The target is a RelE/ParE family toxin from a type II toxin-antitoxin system of an Omnitrophica bacterium; the sequence shown may be one domain of it. The site is mostly helical, mixing hydrophobic and charged side chains, and the binder is a nanobody (VHH).

Target sequence: MRVVKRPLARLDTLEIYAYLAEESEMAADRFLENLDKSYNRLLEFPLIGHEASLPFPEYAGLRVWHVPEFEDYLVFYIPHDEEIEVFRVLHGMRDIGSLF

Starting nanobody: QVQLVESGGGLVQPGGSLRLSCAASGIIIYDYVGGWYRQAPGKQRELVARSLPSGIINYADSVKGRFTISRDNDKSTVYLQMNSLKPEDTAVYYCNIIYYDEPRGRIYNSWGQGTQVTVSS

A model of the two together, with the target as the first chain:
């Protein structure tokens, strides 16, 4: 079982890193560590995230996981048989509906 | 990790222009955050301009309308066009690139060694 990141999820991660690194490169590095730990946790327990209540049929089965120590950052993913598909990594204060 | 080569700094009179270039070498990078920072003596490093892969560009308020960041992805090069230069723009300018290293599957935060910009009569 593996993690597959959509292009936008990769760009989200770069953008978050850049914002955090502006204040503290150490905080940015720790975010990446905890994001990687989140992906490993989701591989072990694919259904541990909460179901997303987005009104879009193309996102049926979408789940949300909070990044530990960076709890305002959310991993949006769909578990499949052989992979976890990561759609976005977003700050929870943004207008989530407009970003999908 | 890429090596960054900055160029285009120098001495210029107030009101003049300079164009800084930052070329990434070693590997071709596609998804990256490119930015320019500056540090004057005795001051903290500050963001000047940042180009996000989404197309969003951020400028410091002090340079809006005078500076333009751009990139040439075919050359993995980031530019800073600096117009209407003022003495307060005097600083060492640093290129910053944050990117995915696809062979290693990780994010790197790379900095150039800096290029001096001096605006003086």
């Amino acid at each position: 079982m593996r993690v597959v990141k959509r292009p936008l999820a990769r760009l989200d991660t770069l953008e978050i890193y850049a914002y955090l690194a502006e204040e503290s490169e150490m905080a940015a590095d720790r975010f990446l560590e905890n994001l990687d730990k989140s992906y490993n946790r989701l591989l072990e327990f694919p259904l541990i995230g909460h179901e997303a209540s987005l009104p879009f049929p193309e996102y049926a089965g979408l789940r949300v996981w909070h990044v530990p120590e960076f709890e305002d950052y959310l991993v949006f993913y769909i578990p499949h048989d052989e992979e976890i598909e990561v759609f976005r990594v977003l700050h929870g204060m943004r207008d989530i509906g407009s970003l999908f | 990790q890429v090596q960054l080569v900055e160029s285009g700094g120098g001495l210029v009179q107030p009101g003049g222009s300079l164009r800084l270039s930052c070329a990434a070498s070693g590997i071709i990078i596609y998804d990256y955050v490119g930015g320019w920072y500056r540090q004057a003596p005795g001051k903290q490093r500050e963001l000047v301009a940042r180009s996000l892969p989404s197309g969003i560009i951020n400028y410091a308020d002090s340079v809006k309308g005078r500076f333009t960041i751009s990139r040439d992805n075919d050359k993995s090069t980031v530019y800073l066009q600096m117009n209407s230069l003022k003495p307060e723009d005097t600083a060492v300018y640093y290129c910053n690139i944050i990117y995915y290293d696809e062979p290693r599957g990780r994010i790197y935060n790379s900095w150039g060694q800096g290029t001096q910009v001096t605006v003086s009569s």

Residues are numbered sequentially along each chain, without an antibody numbering scheme. Each candidate is compared with the parent sequence, the best design so far. All structures and effects on binding are computed, and none has been checked by experiment.

## Candidate 1

Problem: What does p.Asn58Tyr, which puts an aromatic ring in the binder's CDR2, do?

Solution: Predicted binding is about the same. Neither side chain holds a steady contact with the target, so the ring appears to add little. Elsewhere, binder Asn109 stops packing against target Tyr17. Asn58 stays.

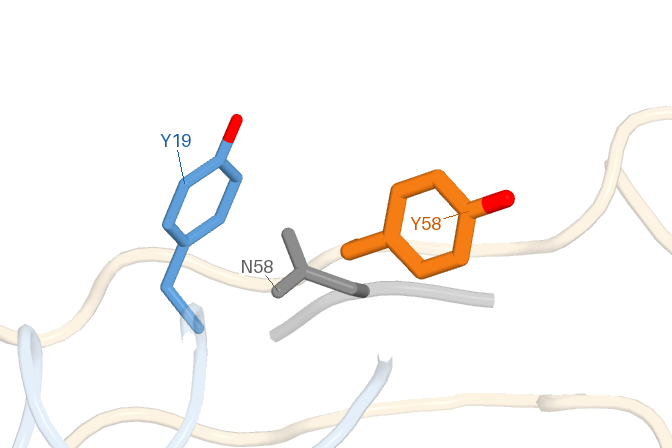
The p.Asn58Tyr edit with target Tyr19; close-ups show the old side chain in gray, the new one in orange and target residues in blue. These views use one predicted model apiece and draw its polar contacts as dashes; the text counts only contacts that most of the models share.

## Candidate 2

Problem: How does p.Asn58Phe, a ring without the hydroxyl, fare?

Solution: It gives no clear predicted gain or loss. Phenylalanine also finds no lasting partner, while binder Tyr100 loses its packing against target Arg10. Position 58 seems peripheral, and the parent sequence stands.

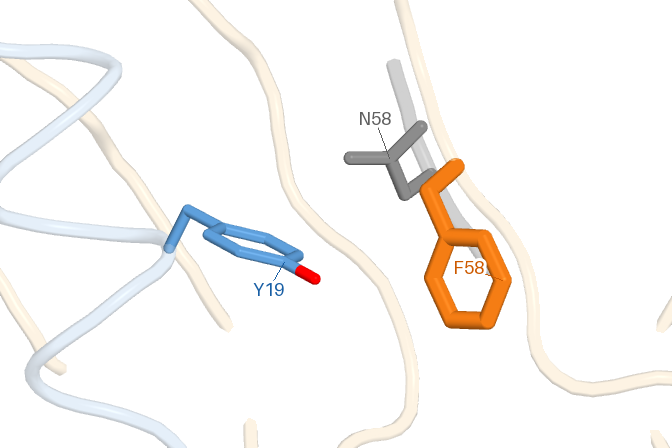
The p.Asn58Phe edit with target Tyr19.

## Candidate 3

Problem: What follows from adding a negative charge to CDR3 with p.Gly105Asp?

Solution: The result is a predicted gain. Glycine has no stable contact with the toxin, whereas aspartate forms a salt bridge with target Lys5, on a strand. Pairing these opposite charges plausibly extends the interface beyond the helical surface. The edit is carried forward.

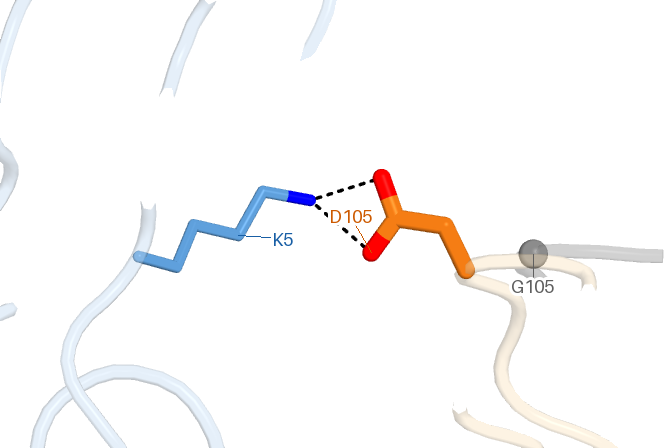
The p.Gly105Asp edit with target Lys5.

## Candidate 4

Problem: What happens when p.Tyr100Ile trades a CDR3 ring for a branched aliphatic side chain?

Solution: Modelled binding holds level. Isoleucine rests against target Arg10 and Leu14 just as tyrosine does, suggesting that nonpolar surface is enough here. The parent sequence keeps Tyr100.

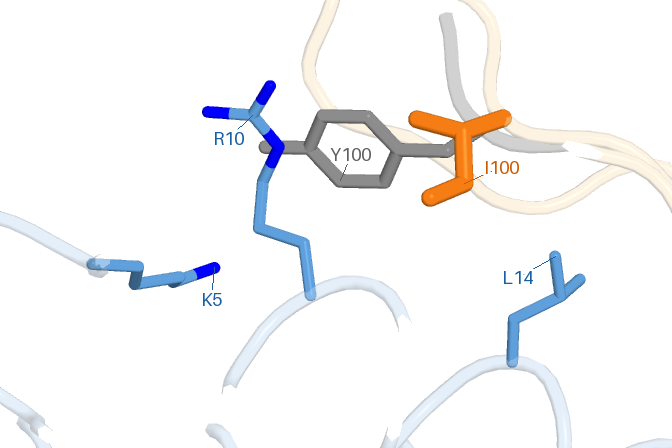
The p.Tyr100Ile edit with target Lys5, Arg10 and Leu14.

## Candidate 5

Problem: What is the effect of p.Ile107Val, which shortens a CDR3 side chain by one carbon?

Solution: The prediction hardly moves. Isoleucine lies against target Thr13, Leu14, Tyr17 and Leu32, and valine gives up only Thr13. The more hydrophobic partners, which remain, probably matter most. Ile107 is retained.

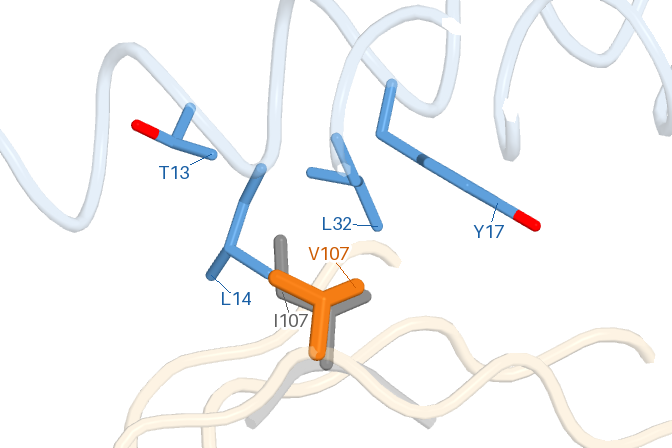
The p.Ile107Val edit with target Thr13, Leu14, Tyr17 and Leu32.

## Candidate 6

Problem: How does the same shortening play out elsewhere in CDR3, as p.Ile98Val?

Solution: It brings a predicted loss. Isoleucine meets target Tyr17 and Ala18; valine keeps both and also touches Leu14, so the contacts alone do not explain the result. The smaller side chain may fill the space less snugly. Ile98 stays.

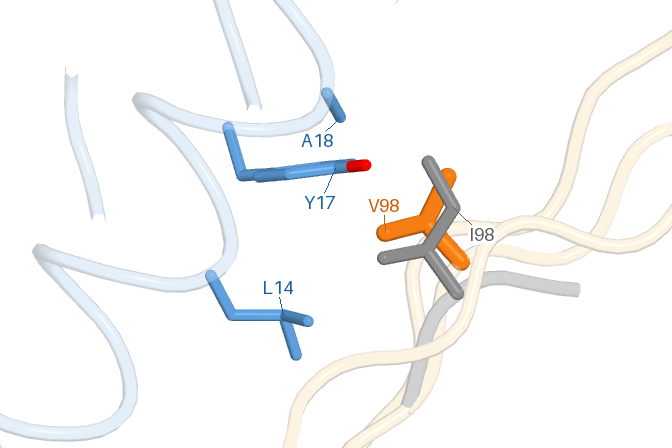
The p.Ile98Val edit with target Leu14, Tyr17 and Ala18.

## Candidate 7

Problem: What comes of adding a methyl group in CDR2 through p.Ser54Thr?

Solution: Expected binding is essentially unchanged. Serine hydrogen-bonds to target Glu15, including through the backbone, while threonine instead leans on target Leu11. Binder Pro53 also loses contact with target Glu15. The new packing may offset these losses, and the edit is set aside.

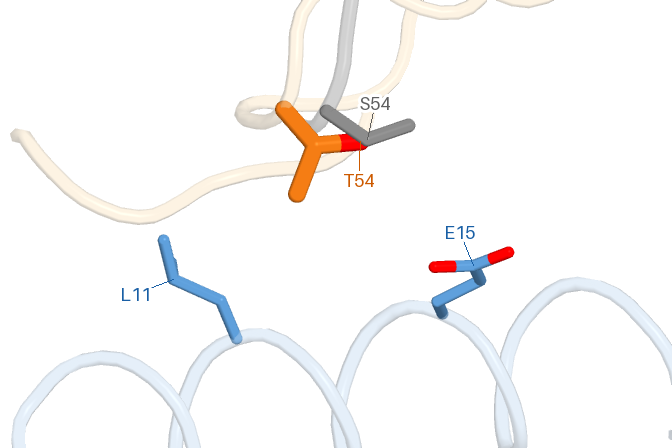
The p.Ser54Thr edit with target Leu11 and Glu15.

## Candidate 8

Problem: What does enlarging a CDR1 aromatic side chain with p.Tyr32Trp do?

Solution: A predicted gain follows. Both rings only graze target Leu14, so direct contacts offer no explanation. Tryptophan might support the shape of the binding loops, though that is conjecture. Trp32 joins Asp105 in the parent sequence.

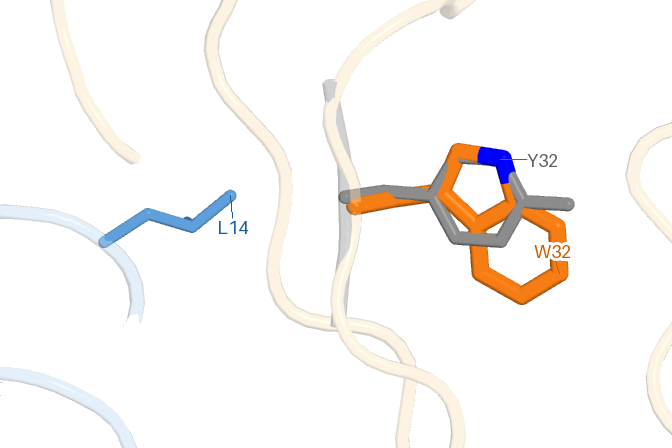
The p.Tyr32Trp edit with target Leu14.

## Candidate 9

Problem: With Trp32 in the binder, how does p.Tyr100Ile in CDR3 fare?

Solution: Again the prediction is level. Tyrosine now packs only against target Arg10, whereas isoleucine reaches Leu14 too, and binder Asp105 adds a salt bridge to target Arg10. Extra contacts evidently need not add up to a predicted gain. Tyr100 remains.

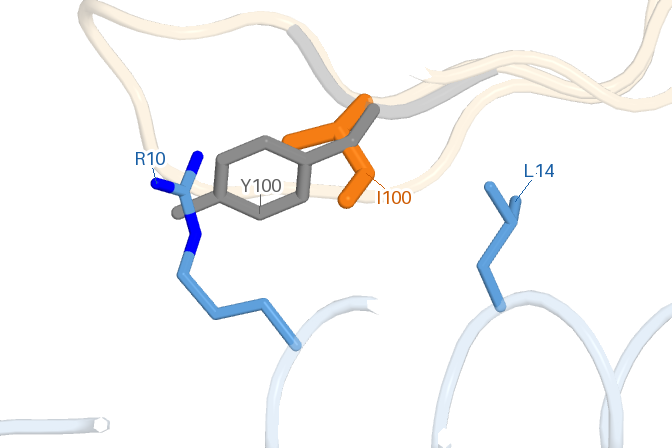
The p.Tyr100Ile edit with target Arg10 and Leu14.

## Candidate 10

Problem: What does p.Ile98Val in CDR3 do now that the binder carries Trp32?

Solution: This time the predicted loss is large. Both side chains touch target Leu14, Tyr17 and Ala18, so no missing partner accounts for it. The repeated result suggests that this hydrophobic patch needs the fuller volume of isoleucine, which is kept.

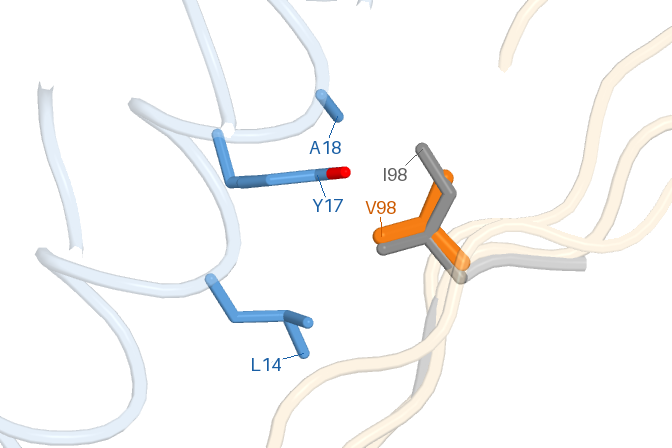
The p.Ile98Val edit with target Leu14, Tyr17 and Ala18.

## Candidate 11

Problem: What happens when p.Asp31Asn removes a negative charge from CDR1?

Solution: Little changes in predicted binding. Aspartate and the similarly shaped asparagine both sit against target Leu11. The starting design's salt bridge from Asp31 to target Arg10 is already absent in the parent sequence, which may be why the charge is dispensable. Asp31 stays.

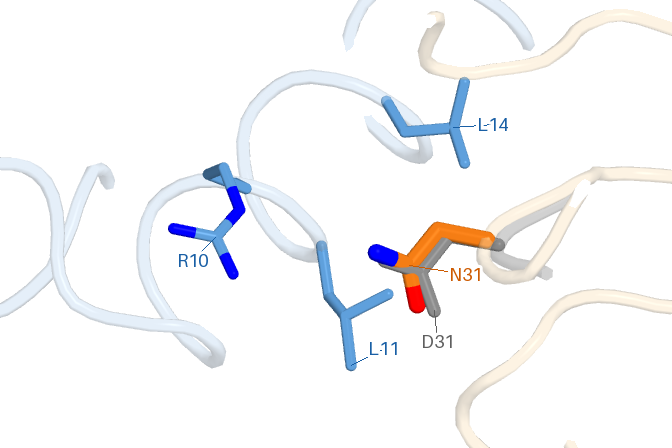
The p.Asp31Asn edit with target Arg10, Leu11 and Leu14.

## Candidate 12

Problem: How does the interface respond to p.Val33Ile, one more carbon in CDR1?

Solution: The edit produces a predicted loss. Valine contacts target Leu14 and Ala18, while isoleucine exchanges Ala18 for Glu15. Binder Ile98 also loses target Leu14, although binder Tyr37 gains a hydrogen bond to target Glu22. The added bulk may disturb a close hydrophobic fit. Val33 is retained.

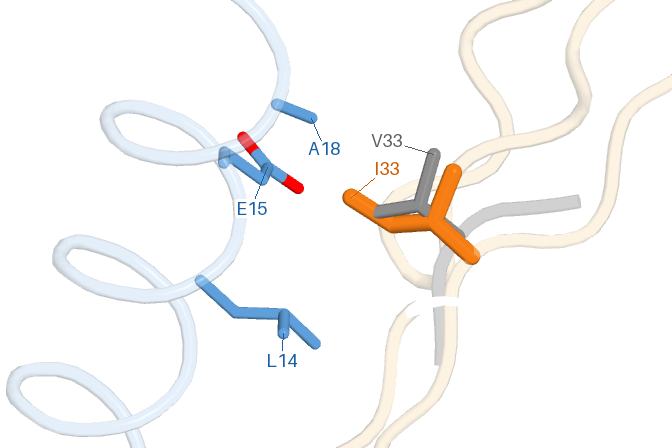
The p.Val33Ile edit with target Leu14, Glu15 and Ala18.

## Candidate 13

Problem: What results when p.Pro103Val lifts proline's backbone constraint in CDR3?

Solution: The computed outcome is neutral. Neither residue engages the target consistently, and the loop seems to tolerate either. The parent sequence is unchanged.

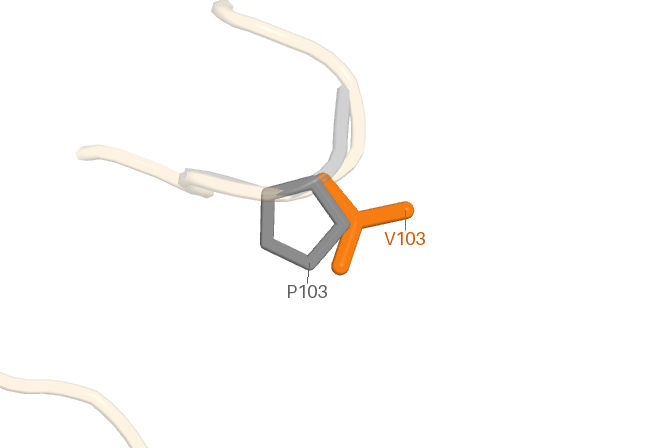
The p.Pro103Val edit, with no target residue near enough to draw.

## Candidate 14

Problem: What does p.Ile107Met, a longer and unbranched side chain in CDR3, do?

Solution: It leads to a predicted loss. Methionine keeps target Leu14, Tyr17 and Leu32 but drops Thr13. Valine drops Thr13 without penalty, so the cause more likely lies in wider changes: binder Tyr100 loses its packing and Glu102 its salt bridge with target Arg10, and binder Trp111 loses its hydrogen bond to target Glu25. New packing of binder Asn109 against that glutamate apparently cannot compensate. Ile107 stays.

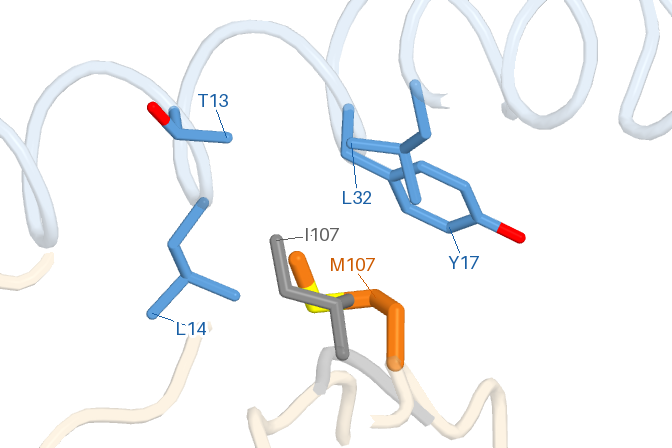
The p.Ile107Met edit with target Thr13, Leu14, Tyr17 and Leu32.

## Candidate 15

Problem: What follows when p.Asn109His replaces a CDR3 amide with an imidazole ring?

Solution: A large predicted loss results. Asparagine rests on target Tyr17 and hydrogen-bonds to target Glu25. Histidine touches both but lacks the hydrogen bond, perhaps because its bulkier ring cannot place a donor where the amide does. Asn109 is kept.

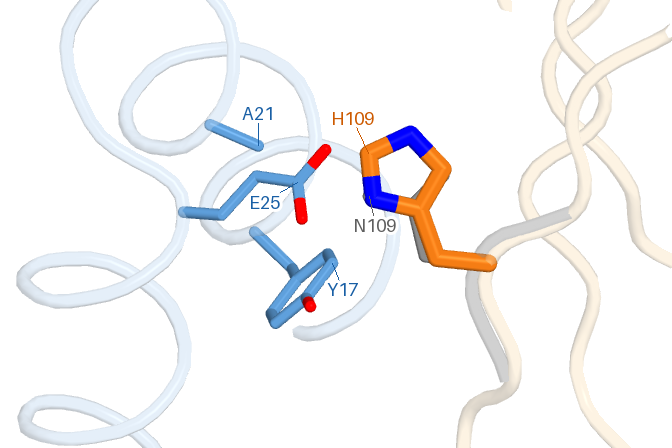
The p.Asn109His edit with target Tyr17, Ala21 and Glu25.

## Candidate 16

Problem: How does p.Ile98Glu, which introduces a carboxylate into CDR3, fare?

Solution: The predicted loss is large. Glutamate retains target Tyr17 and Ala18 but loses Leu14, while binder Asn109 gains a hydrogen bond to target Tyr17. Placing a charge against this hydrophobic patch probably costs both packing and favorable interactions with water. Ile98 remains.

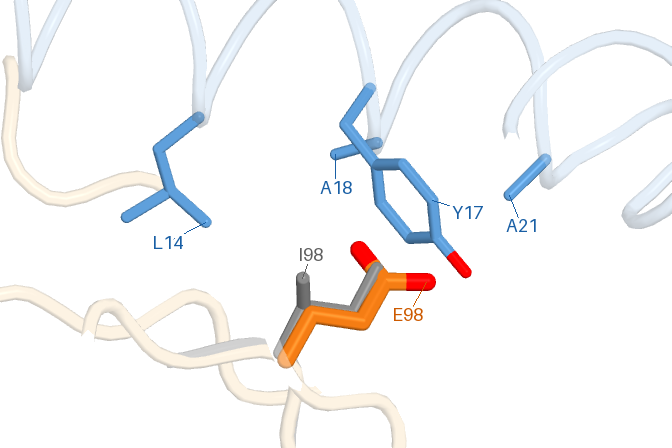
The p.Ile98Glu edit with target Leu14, Tyr17, Ala18 and Ala21.

## What the target favors

The best design is candidate 8, which combines p.Gly105Asp and p.Tyr32Trp. It shows a large predicted gain over the start, and its interface is modelled with confidence.

Final nanobody: QVQLVESGGGLVQPGGSLRLSCAASGIIIYDWVGGWYRQAPGKQRELVARSLPSGIINYADSVKGRFTISRDNDKSTVYLQMNSLKPEDTAVYYCNIIYYDEPRDRIYNSWGQGTQVTVSS

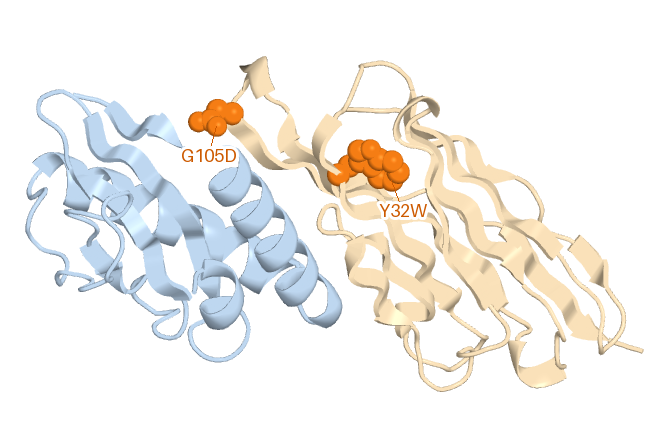
The final complex, with the target in pale blue, the binder in pale orange and the edited side chains Trp32 and Asp105 as orange spheres.

The predictions favor closely fitted, branched hydrophobic side chains over target Leu14, Tyr17, Ala18 and Leu32. Among the binder residues tried, isoleucine does best at 98 and valine at 33, while 107 accepts either.

Around that core they favor matched polar partners, notably binder Asn109 for target Glu25 and binder Asp105 for target Lys5. Tryptophan is preferred to tyrosine at binder position 32 despite scant direct contact. Salt bridges from binder Arg50 to target Glu22 and from binder Glu102 to target Arg10 also feature, as does packing by binder Leu47, Leu52 and Pro53, but no edit tests these directly.

Binder positions 31, 54, 58, 100 and 103 tolerate the substitutions tried, without a predicted gain. The predictions advise against shrinking Ile98 or making it acidic, enlarging Val33, putting methionine at 107, and replacing Asn109 with histidine.